Scientist: Which surface of the target does the binder cover? The target is a helix-turn-helix transcriptional regulator from Bacillales, possibly just one domain of it.

Target: MKIRLKDQGYFEELLIRKGHSKRSFAEAANIGQVTALQIANGDRNPSPRIAKRITEALEVEFDEIFVIEKPACSKA

Starting binder, a 91-residue minibinder: QPLTEEEKNFLDKAVDELVSVIYPDDAKQRKRFKKTMIKLLIEQGGSAEAMMDYMEEEFEQDLEEEDFSEKKKRAFRQQMRKIRRRYKKSQ

The predicted pose of the binder on its target:
């Protein structure tokens, strides 16, 4: 299973409303700037631990910004 | 002070070597990580040495975040040491 952002535009708006730059968001969540940018762009699937850091730093529920996607390997 | 073309090529190769150590089996992540790292290095600016310090800190953070093995962390640090020695010899 993989975690990804629901909507990149919504996430960017949320950061602005919470008073975050991309740098300050990365610092608040204790994640690298590469990680923060990759997650925001949809280029990285955060681990559950990193997703928790993000939701806690932004003070939002998991399902406000993230979805869990199932592996595509099971068609039967 | 702007980087020389040789310094730009050196840093480009250095990032390639580091992502190859960390993501040996994930070509998509190597490409994505390198692209983002280069973007951040350009935005950061500074000397080649400052850029090497920045990239080392970012890779160390990535290793902590992804819970990589101690063997991989040692391989990263050895590669980083080789890169810094190569830069020093090129001066």
């Amino acid at each position: 299973m993989k975690i990804r952002l629901k909507d990149q535009g919504y996430f960017e708006e949320l950061l602005i409303r919470k008073g975050h730059s991309k740098r300050s968001f990365a610092e608040a969540a204790n994640i690298g700037q590469v990680t923060a940018l990759q997650i925001a762009n949809g280029d990285r699937n955060p681990s559950p631990r990193i997703a928790k850091r993000i939701t806690e730093a932004l003070e939002v529920e998991f399902d406000e910004i993230f979805v869990i996607e199932k592996p595509a390997c099971s068609k039967a | 002070q702007p980087l020389t073309e040789e310094e730009k090529n050196f840093l480009d190769k250095a990032v390639d070597e580091l992502v190859s150590v960390i993501y040996p089996d994930d070509a998509k992540q190597r490409k994505r990580f390198k692209k983002t790292m280069i973007k951040l290095l350009i935005e950061q600016g500074g000397s080649a040495e400052a850029m090497m310090d920045y990239m080392e800190e970012e890779f160390e953070q990535d290793l902590e975040e992804e819970d990589f093995s101690e063997k991989k962390k040692r391989a990263f640090r050895q590669q980083m040491r080789k890169i810094r020695r190569r830069y020093k010899k090129s001066q």

Colleague: It covers the target's stretch from N30 to Q38, including the hydrophobic V34 and L37, and a neighboring patch with R44, R49 and R53. Binder helix 2 lies over V34 and L37, while helix 3 runs past G32 toward the arginines. All structures and outcomes here are computed, with no laboratory measurement behind them.

Scientist: Take the binder mutation Y54F. Y54, in helix 3, only grazes the target's Q33. What happens?

Colleague: The variant outperforms the starting design in silico and becomes the baseline. F54 grazes Q33 just as the tyrosine does, so the contacts don't explain the gain from removing the hydroxyl.

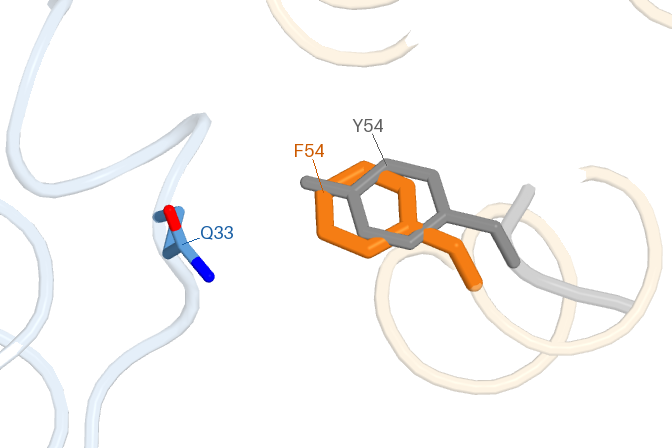
Y54F near Q33, with the old side chain in gray, the new one in orange and target residues in blue. Here and below, any dashes link polar atoms that lie close in one sampled model; the text counts only contacts that most of the models share.

Scientist: What about E64D? In helix 3, E64 forms salt bridges with the target's R49 and R53, and its backbone hydrogen-bonds to R49.

Colleague: It underperforms the baseline by a wide margin. D64 keeps the backbone bond but loses the salt bridges. Aspartate has the same charge on a chain one carbon shorter, so the problem is probably reach.

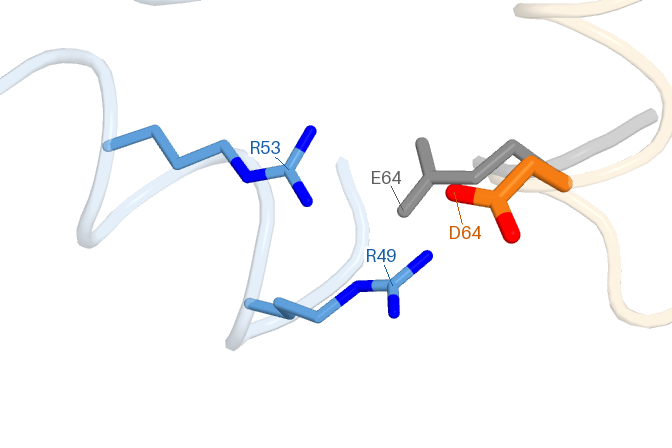
E64D with the target's R49 and R53.

Scientist: Suppose we combine E58Y and E66D in helix 3. E58 lies against the target's G32, Q33 and V34, bonding to the backbone of Q33 and V34, while E66 pairs with R44.

Colleague: That variant falls far short in silico, and the binder can't be placed reliably. A bulky ring might crowd the target's backbone, or the shorter acid might miss R44, but the two effects can't be separated.

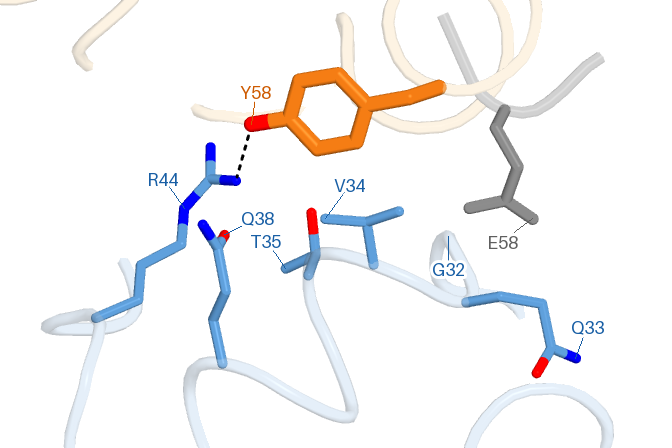
E58Y with the target's G32, Q33, V34, T35, Q38 and R44.

Scientist: And R32P, D62Q and E64G together? The binder's R32, in helix 2, rests against the target's D43. In helix 3, D62 pairs with R44, and E64 with R49 and R53.

Colleague: Those underperform heavily, leaving the binder's position uncertain. Proline and glycine both tend to destabilize helices, and two acids facing arginines are gone. Any of that could contribute.

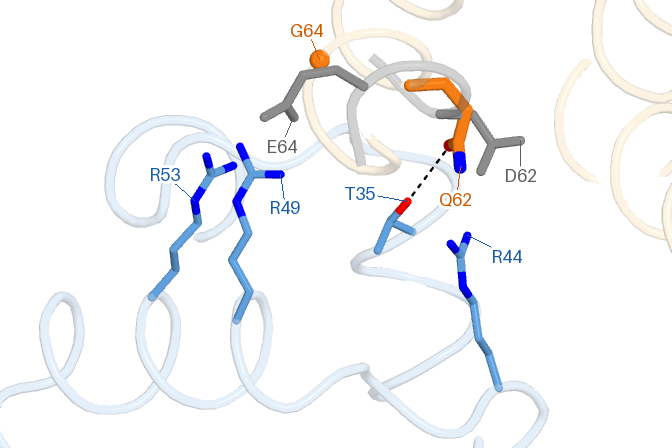
D62Q and E64G with the target's T35, R44, R49 and R53.

Scientist: How does F54N do alongside E64D? F54 skims the target's Q33, and E64 has its salt bridges to R49 and R53.

Colleague: Far below the baseline, with no dependable model of the complex. E64D is costly by itself, so this says little about asparagine at 54.

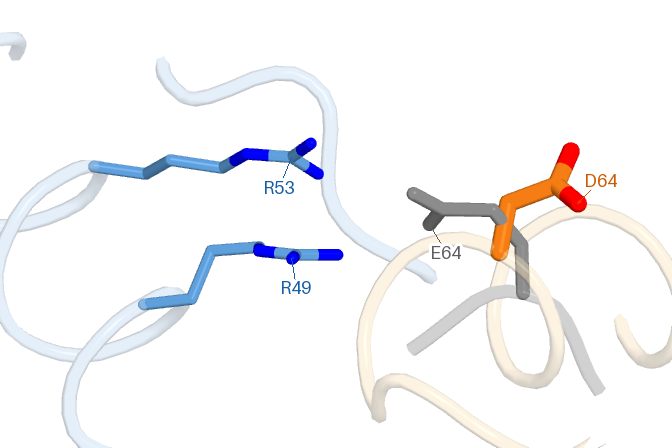
E64D beside the target's R49 and R53.

Scientist: Consider E58Q with Q61F. E58 bonds to the backbone of the target's Q33 and V34. Q61, a turn further along helix 3, bonds to the backbone of N30 and touches I31 and G32.

Colleague: The pair outperforms in silico, and both mutations join Y54F in the baseline. Q58 keeps the bond to Q33 and sits against V34, F61 covers N30, I31 and G32, and the binder's K39 now meets L37. Glycine leaves the target's backbone exposed, which may suit a flat ring, and glutamine can hydrogen-bond without burying a charge. Neither mutation can be credited alone.

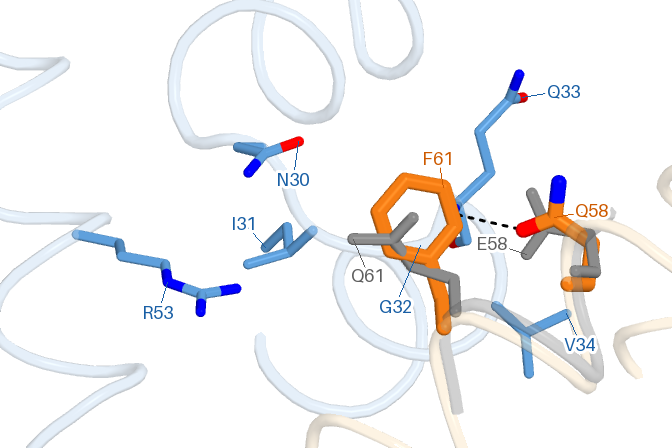
E58Q and Q61F with the target's N30, I31, G32, Q33, V34 and R53.

Scientist: What does F33Y do? The binder's F33, in helix 2, rests against the target's V34.

Colleague: It underperforms that new baseline. Y33 still touches V34, and the binder's D62 gains a hydrogen bond to T35, but E64 loses its salt bridges and E65 its packing against T35. The added hydroxyl may shift how the binder sits.

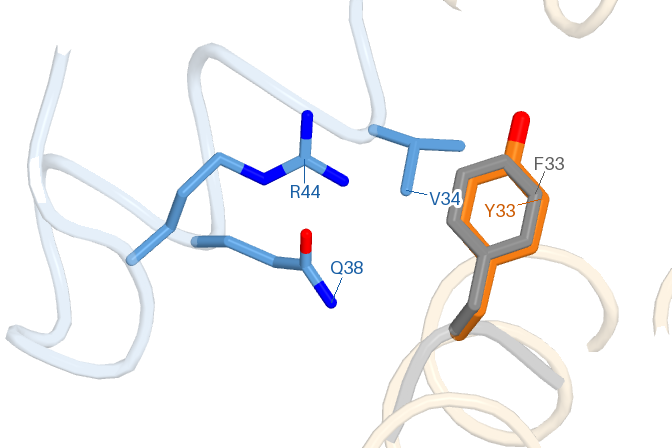
F33Y with the target's V34, Q38 and R44.

Scientist: And Y23W? The binder's Y23 is in a loop and just brushes the target's R44.

Colleague: The variant underperforms sharply in silico. W23 makes no lasting contact with the target, and E64 loses its salt bridge to R49. Perhaps the larger ring disturbs the binder's own packing, though the contacts leave the size of the loss unexplained.

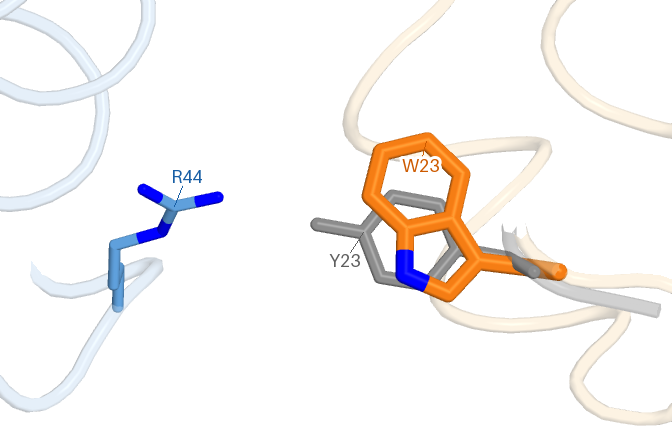
Y23W near the target's R44.

Scientist: Now take F33Y, D53R and E64D. F33 touches the target's V34, the binder's D53 in helix 3 has no persistent partner on the target, and E64 pairs with R49 and R53.

Colleague: Together they trail the baseline by a long way. Y33 stays on V34, but neither the binder's new R53 nor D64 engages the target. K39, Q58 and E65 lose packing, despite new links from the binder's E43 to the target's R23 and from D62 to T35. The other two mutations each hurt alone, so the effect of D53R is unclear.

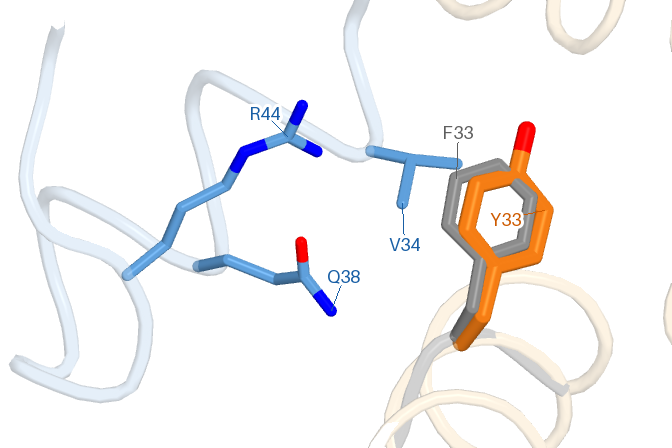
F33Y beside the target's V34, Q38 and R44.

Scientist: What about M37F, F54I and E64A? The binder's M37, in helix 2, contacts the target's V34, F54 now lies against Q33, and E64 reaches R49 and R53.

Colleague: They underperform greatly, and no trustworthy arrangement emerges. Alanine can't form a salt bridge, which fits the other losses at 64, but the reshaped hydrophobic side chains may matter too.

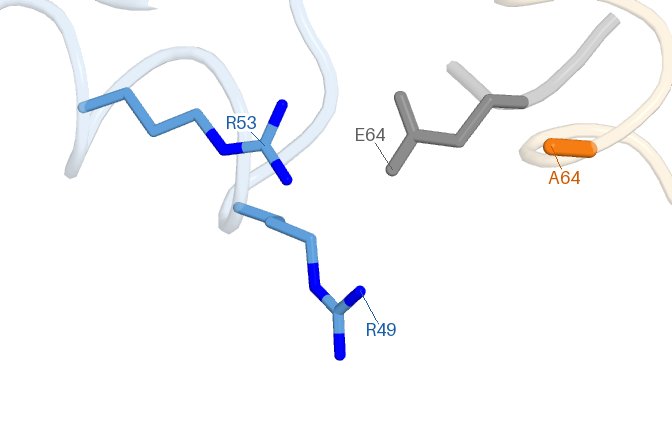
E64A with the target's R49 and R53.

Scientist: Does E64D alone behave differently with Q58 and F61 in place? E64 still bridges to the same arginines.

Colleague: Again it underperforms by a large margin in silico. D64 makes only glancing contact with R49, so the revised helix apparently still needs glutamate's length.

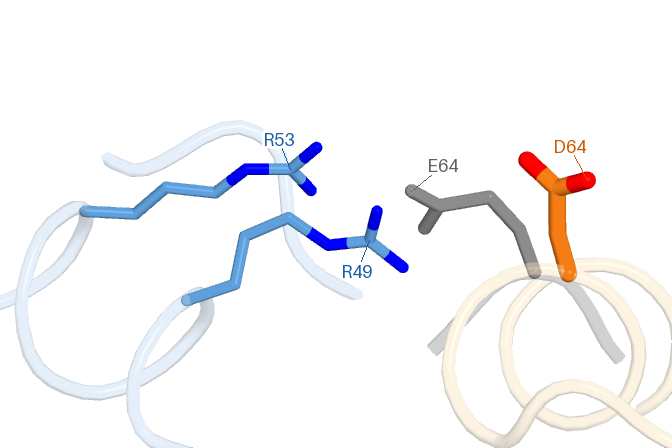
E64D facing the target's R49 and R53.

Scientist: And just F33Y with E64D, changing the ring on the target's V34 and the acid at R49 and R53?

Colleague: That also lands far below the baseline. Y33 keeps V34 and D62 bonds to T35, but D64 drifts out of contact and the binder's D67 loses a salt bridge to R49. Shortening 64 may loosen its neighbors too.

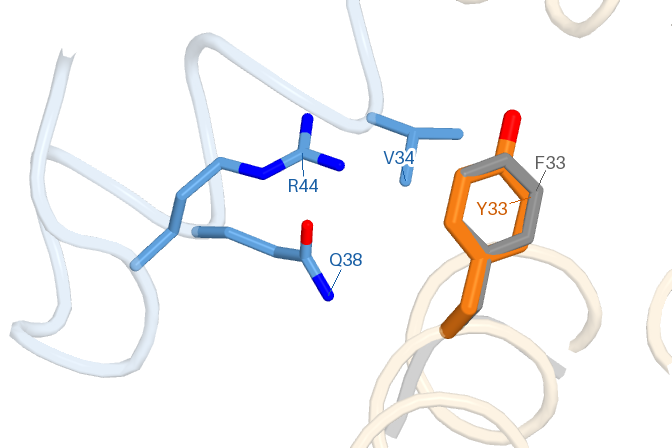
F33Y shown with the target's V34, Q38 and R44.

Scientist: What if we make D67W? D67, in the loop after helix 3, has that salt bridge with the target's R49.

Colleague: In silico, it underperforms severely. W67 finds no stable contact, E64 loses its salt bridges, and E65 stops packing against T35, although D62 bonds to it. Tryptophan can stack with arginine, but here an acid seems to be needed to hold this segment in place.

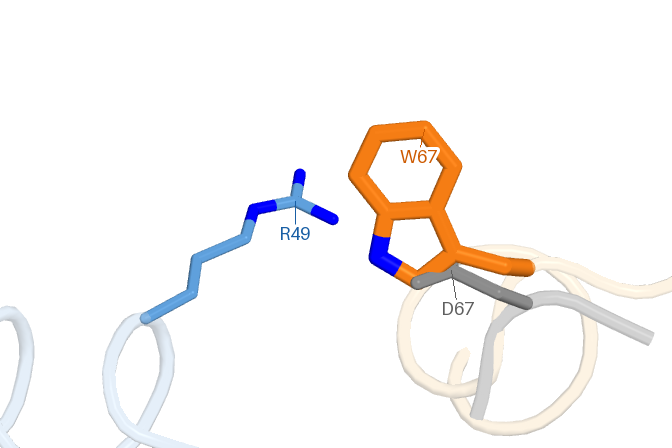
D67W with the target's R49.

Scientist: How about E65D? In helix 3, E65 hydrogen-bonds to the target's T35 and the backbone of G32, lies against T35 and I50, and pairs with R44.

Colleague: The variant underperforms markedly, a large loss. D65 keeps I50 but pairs with R53 instead, giving up G32, T35 and R44. D62 picks up T35, while K39 loses L37, E64 loses R53 and D67 loses R49. The shorter acid probably can't reach its old partners and may compete with E64 for R53.

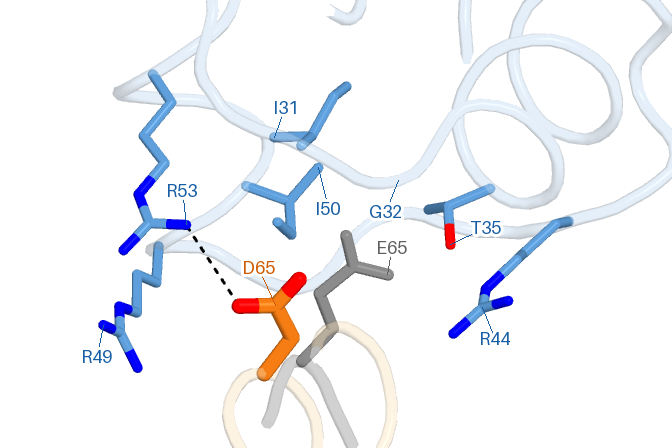
E65D with the target's I31, G32, T35, R44, R49, I50 and R53.

Scientist: And F61L with E65F? F61 covers the target's N30 to G32, and E65 has that network around T35.

Colleague: This one underperforms, though less drastically. L61 covers the same residues, while F65 lies against N30 and R53. D62 trades R44 for T35, and K39 and Q58 lose their hydrophobic contacts. The ring's packing may partly offset the missing hydrogen bonds, but the leucine's share is unknown.

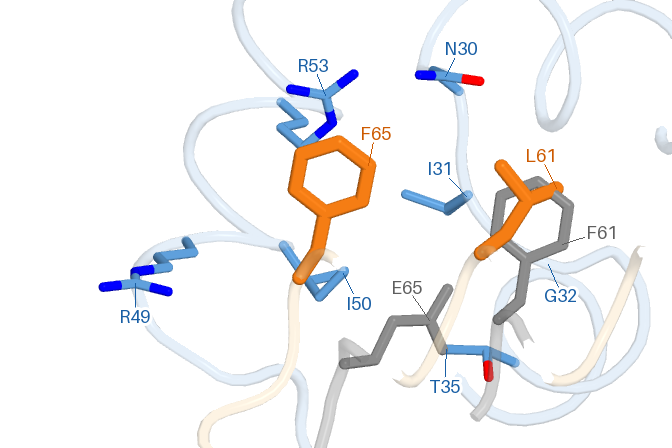
E65F and F61L with the target's N30, I31, G32, T35, R49, I50 and R53.

Scientist: What happens with E66T? E66, in helix 3, forms a salt bridge with the target's R44.

Colleague: It underperforms the baseline by a great deal. T66 hardly reaches R44, D67 loses R49 and K39 loses L37, though Q58 gains packing against Q33. Threonine is short, neutral and less suited to a helix, and any of those traits could be responsible.

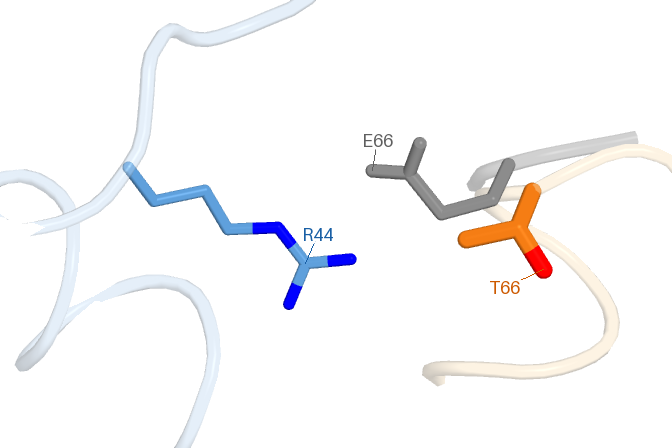
E66T with the target's R44.

Scientist: Consider Q58M, F61Y and E65R. Q58 bonds to the backbone of the target's Q33 and touches V34, F61 covers N30 to G32, and E65 links G32, T35, I50 and R44.

Colleague: The combination falls far behind in silico, without a credible placement on the target. An arginine facing the target's arginines is a likely problem, but methionine also removes a hydrogen-bonding group and tyrosine adds a hydroxyl, so the blame is uncertain.

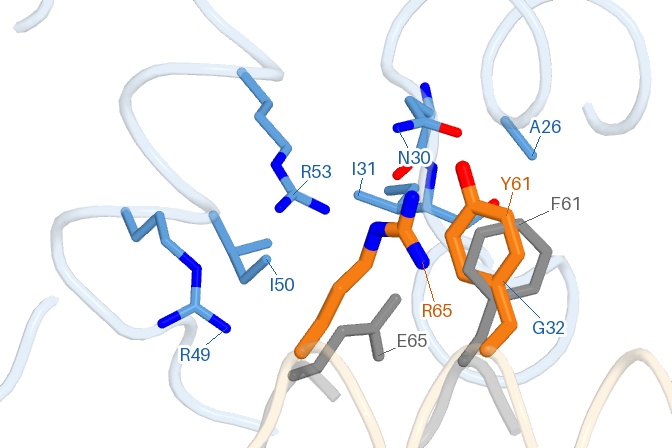
E65R and F61Y, with the variant laid onto the earlier design's pose, near the target's A26, N30, I31, G32, R49, I50 and R53.

Scientist: And S20Q, D62L and D67E? S20, in helix 1, has no regular contact with the target, D62 pairs with R44, and D67 pairs with R49.

Colleague: The variant outperforms in silico by a wide margin, and all three mutations are kept. Q20 stays clear of the target and L62 only brushes R44, while E67 both pairs with R49 and lies along it. E66 gains packing against R44, and Q58 bonds to the backbone of V34. The longer acid may fit R49 better, and leucine may steady the helix and ease crowding among the acids, but no variant isolates these effects.

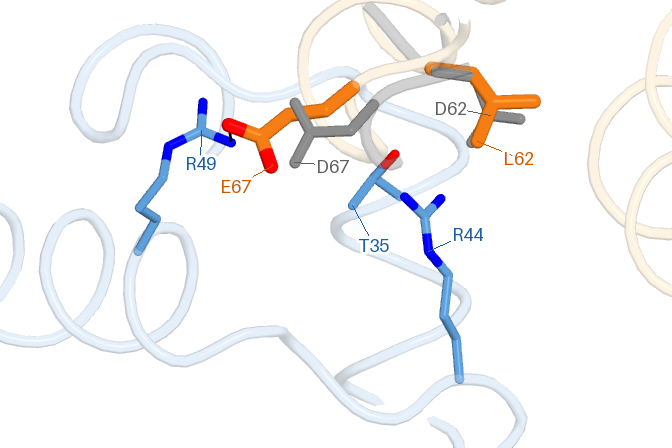
D67E and D62L with the target's T35, R44 and R49.

Scientist: So which design comes out best overall?

Colleague: That one, carrying S20Q, Y54F, E58Q, Q61F, D62L and D67E. It far outperforms the starting design in silico, and its interface is predicted with confidence.

Final binder: QPLTEEEKNFLDKAVDELVQVIYPDDAKQRKRFKKTMIKLLIEQGGSAEAMMDFMEEQFEFLLEEEEFSEKKKRAFRQQMRKIRRRYKKSQ

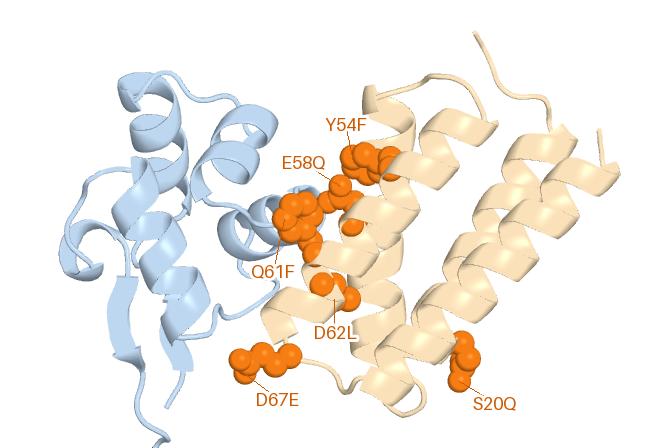
The final complex, with the target in pale blue, the binder in pale orange and the side chains that differ from the start as orange spheres.

Scientist: What does this target want from a binder?

Colleague: The predictions favor long acids facing its arginines: binder E64 at R49 and R53, E66 at R44, E67 at R49, and E65 joining R44 to hydrogen bonds with G32 and T35. Position 62 can do without its acid, at least in the final combination.

They also favor a largely nonpolar cover for the target's V34 and L37, supplied by the binder's F33, T36, M37, K39 and L40, with F54 beside Q33. As a pair, Q58 bonding to the backbone of Q33 and V34 and F61 lying over N30 to G32 suit the stretch between the two patches.

The changes to avoid, by these predictions, are shortening the glutamates at 64 or 65, giving up the acids from 64 to 67, adding a hydroxyl at 33, and putting tryptophan at 23 or 67.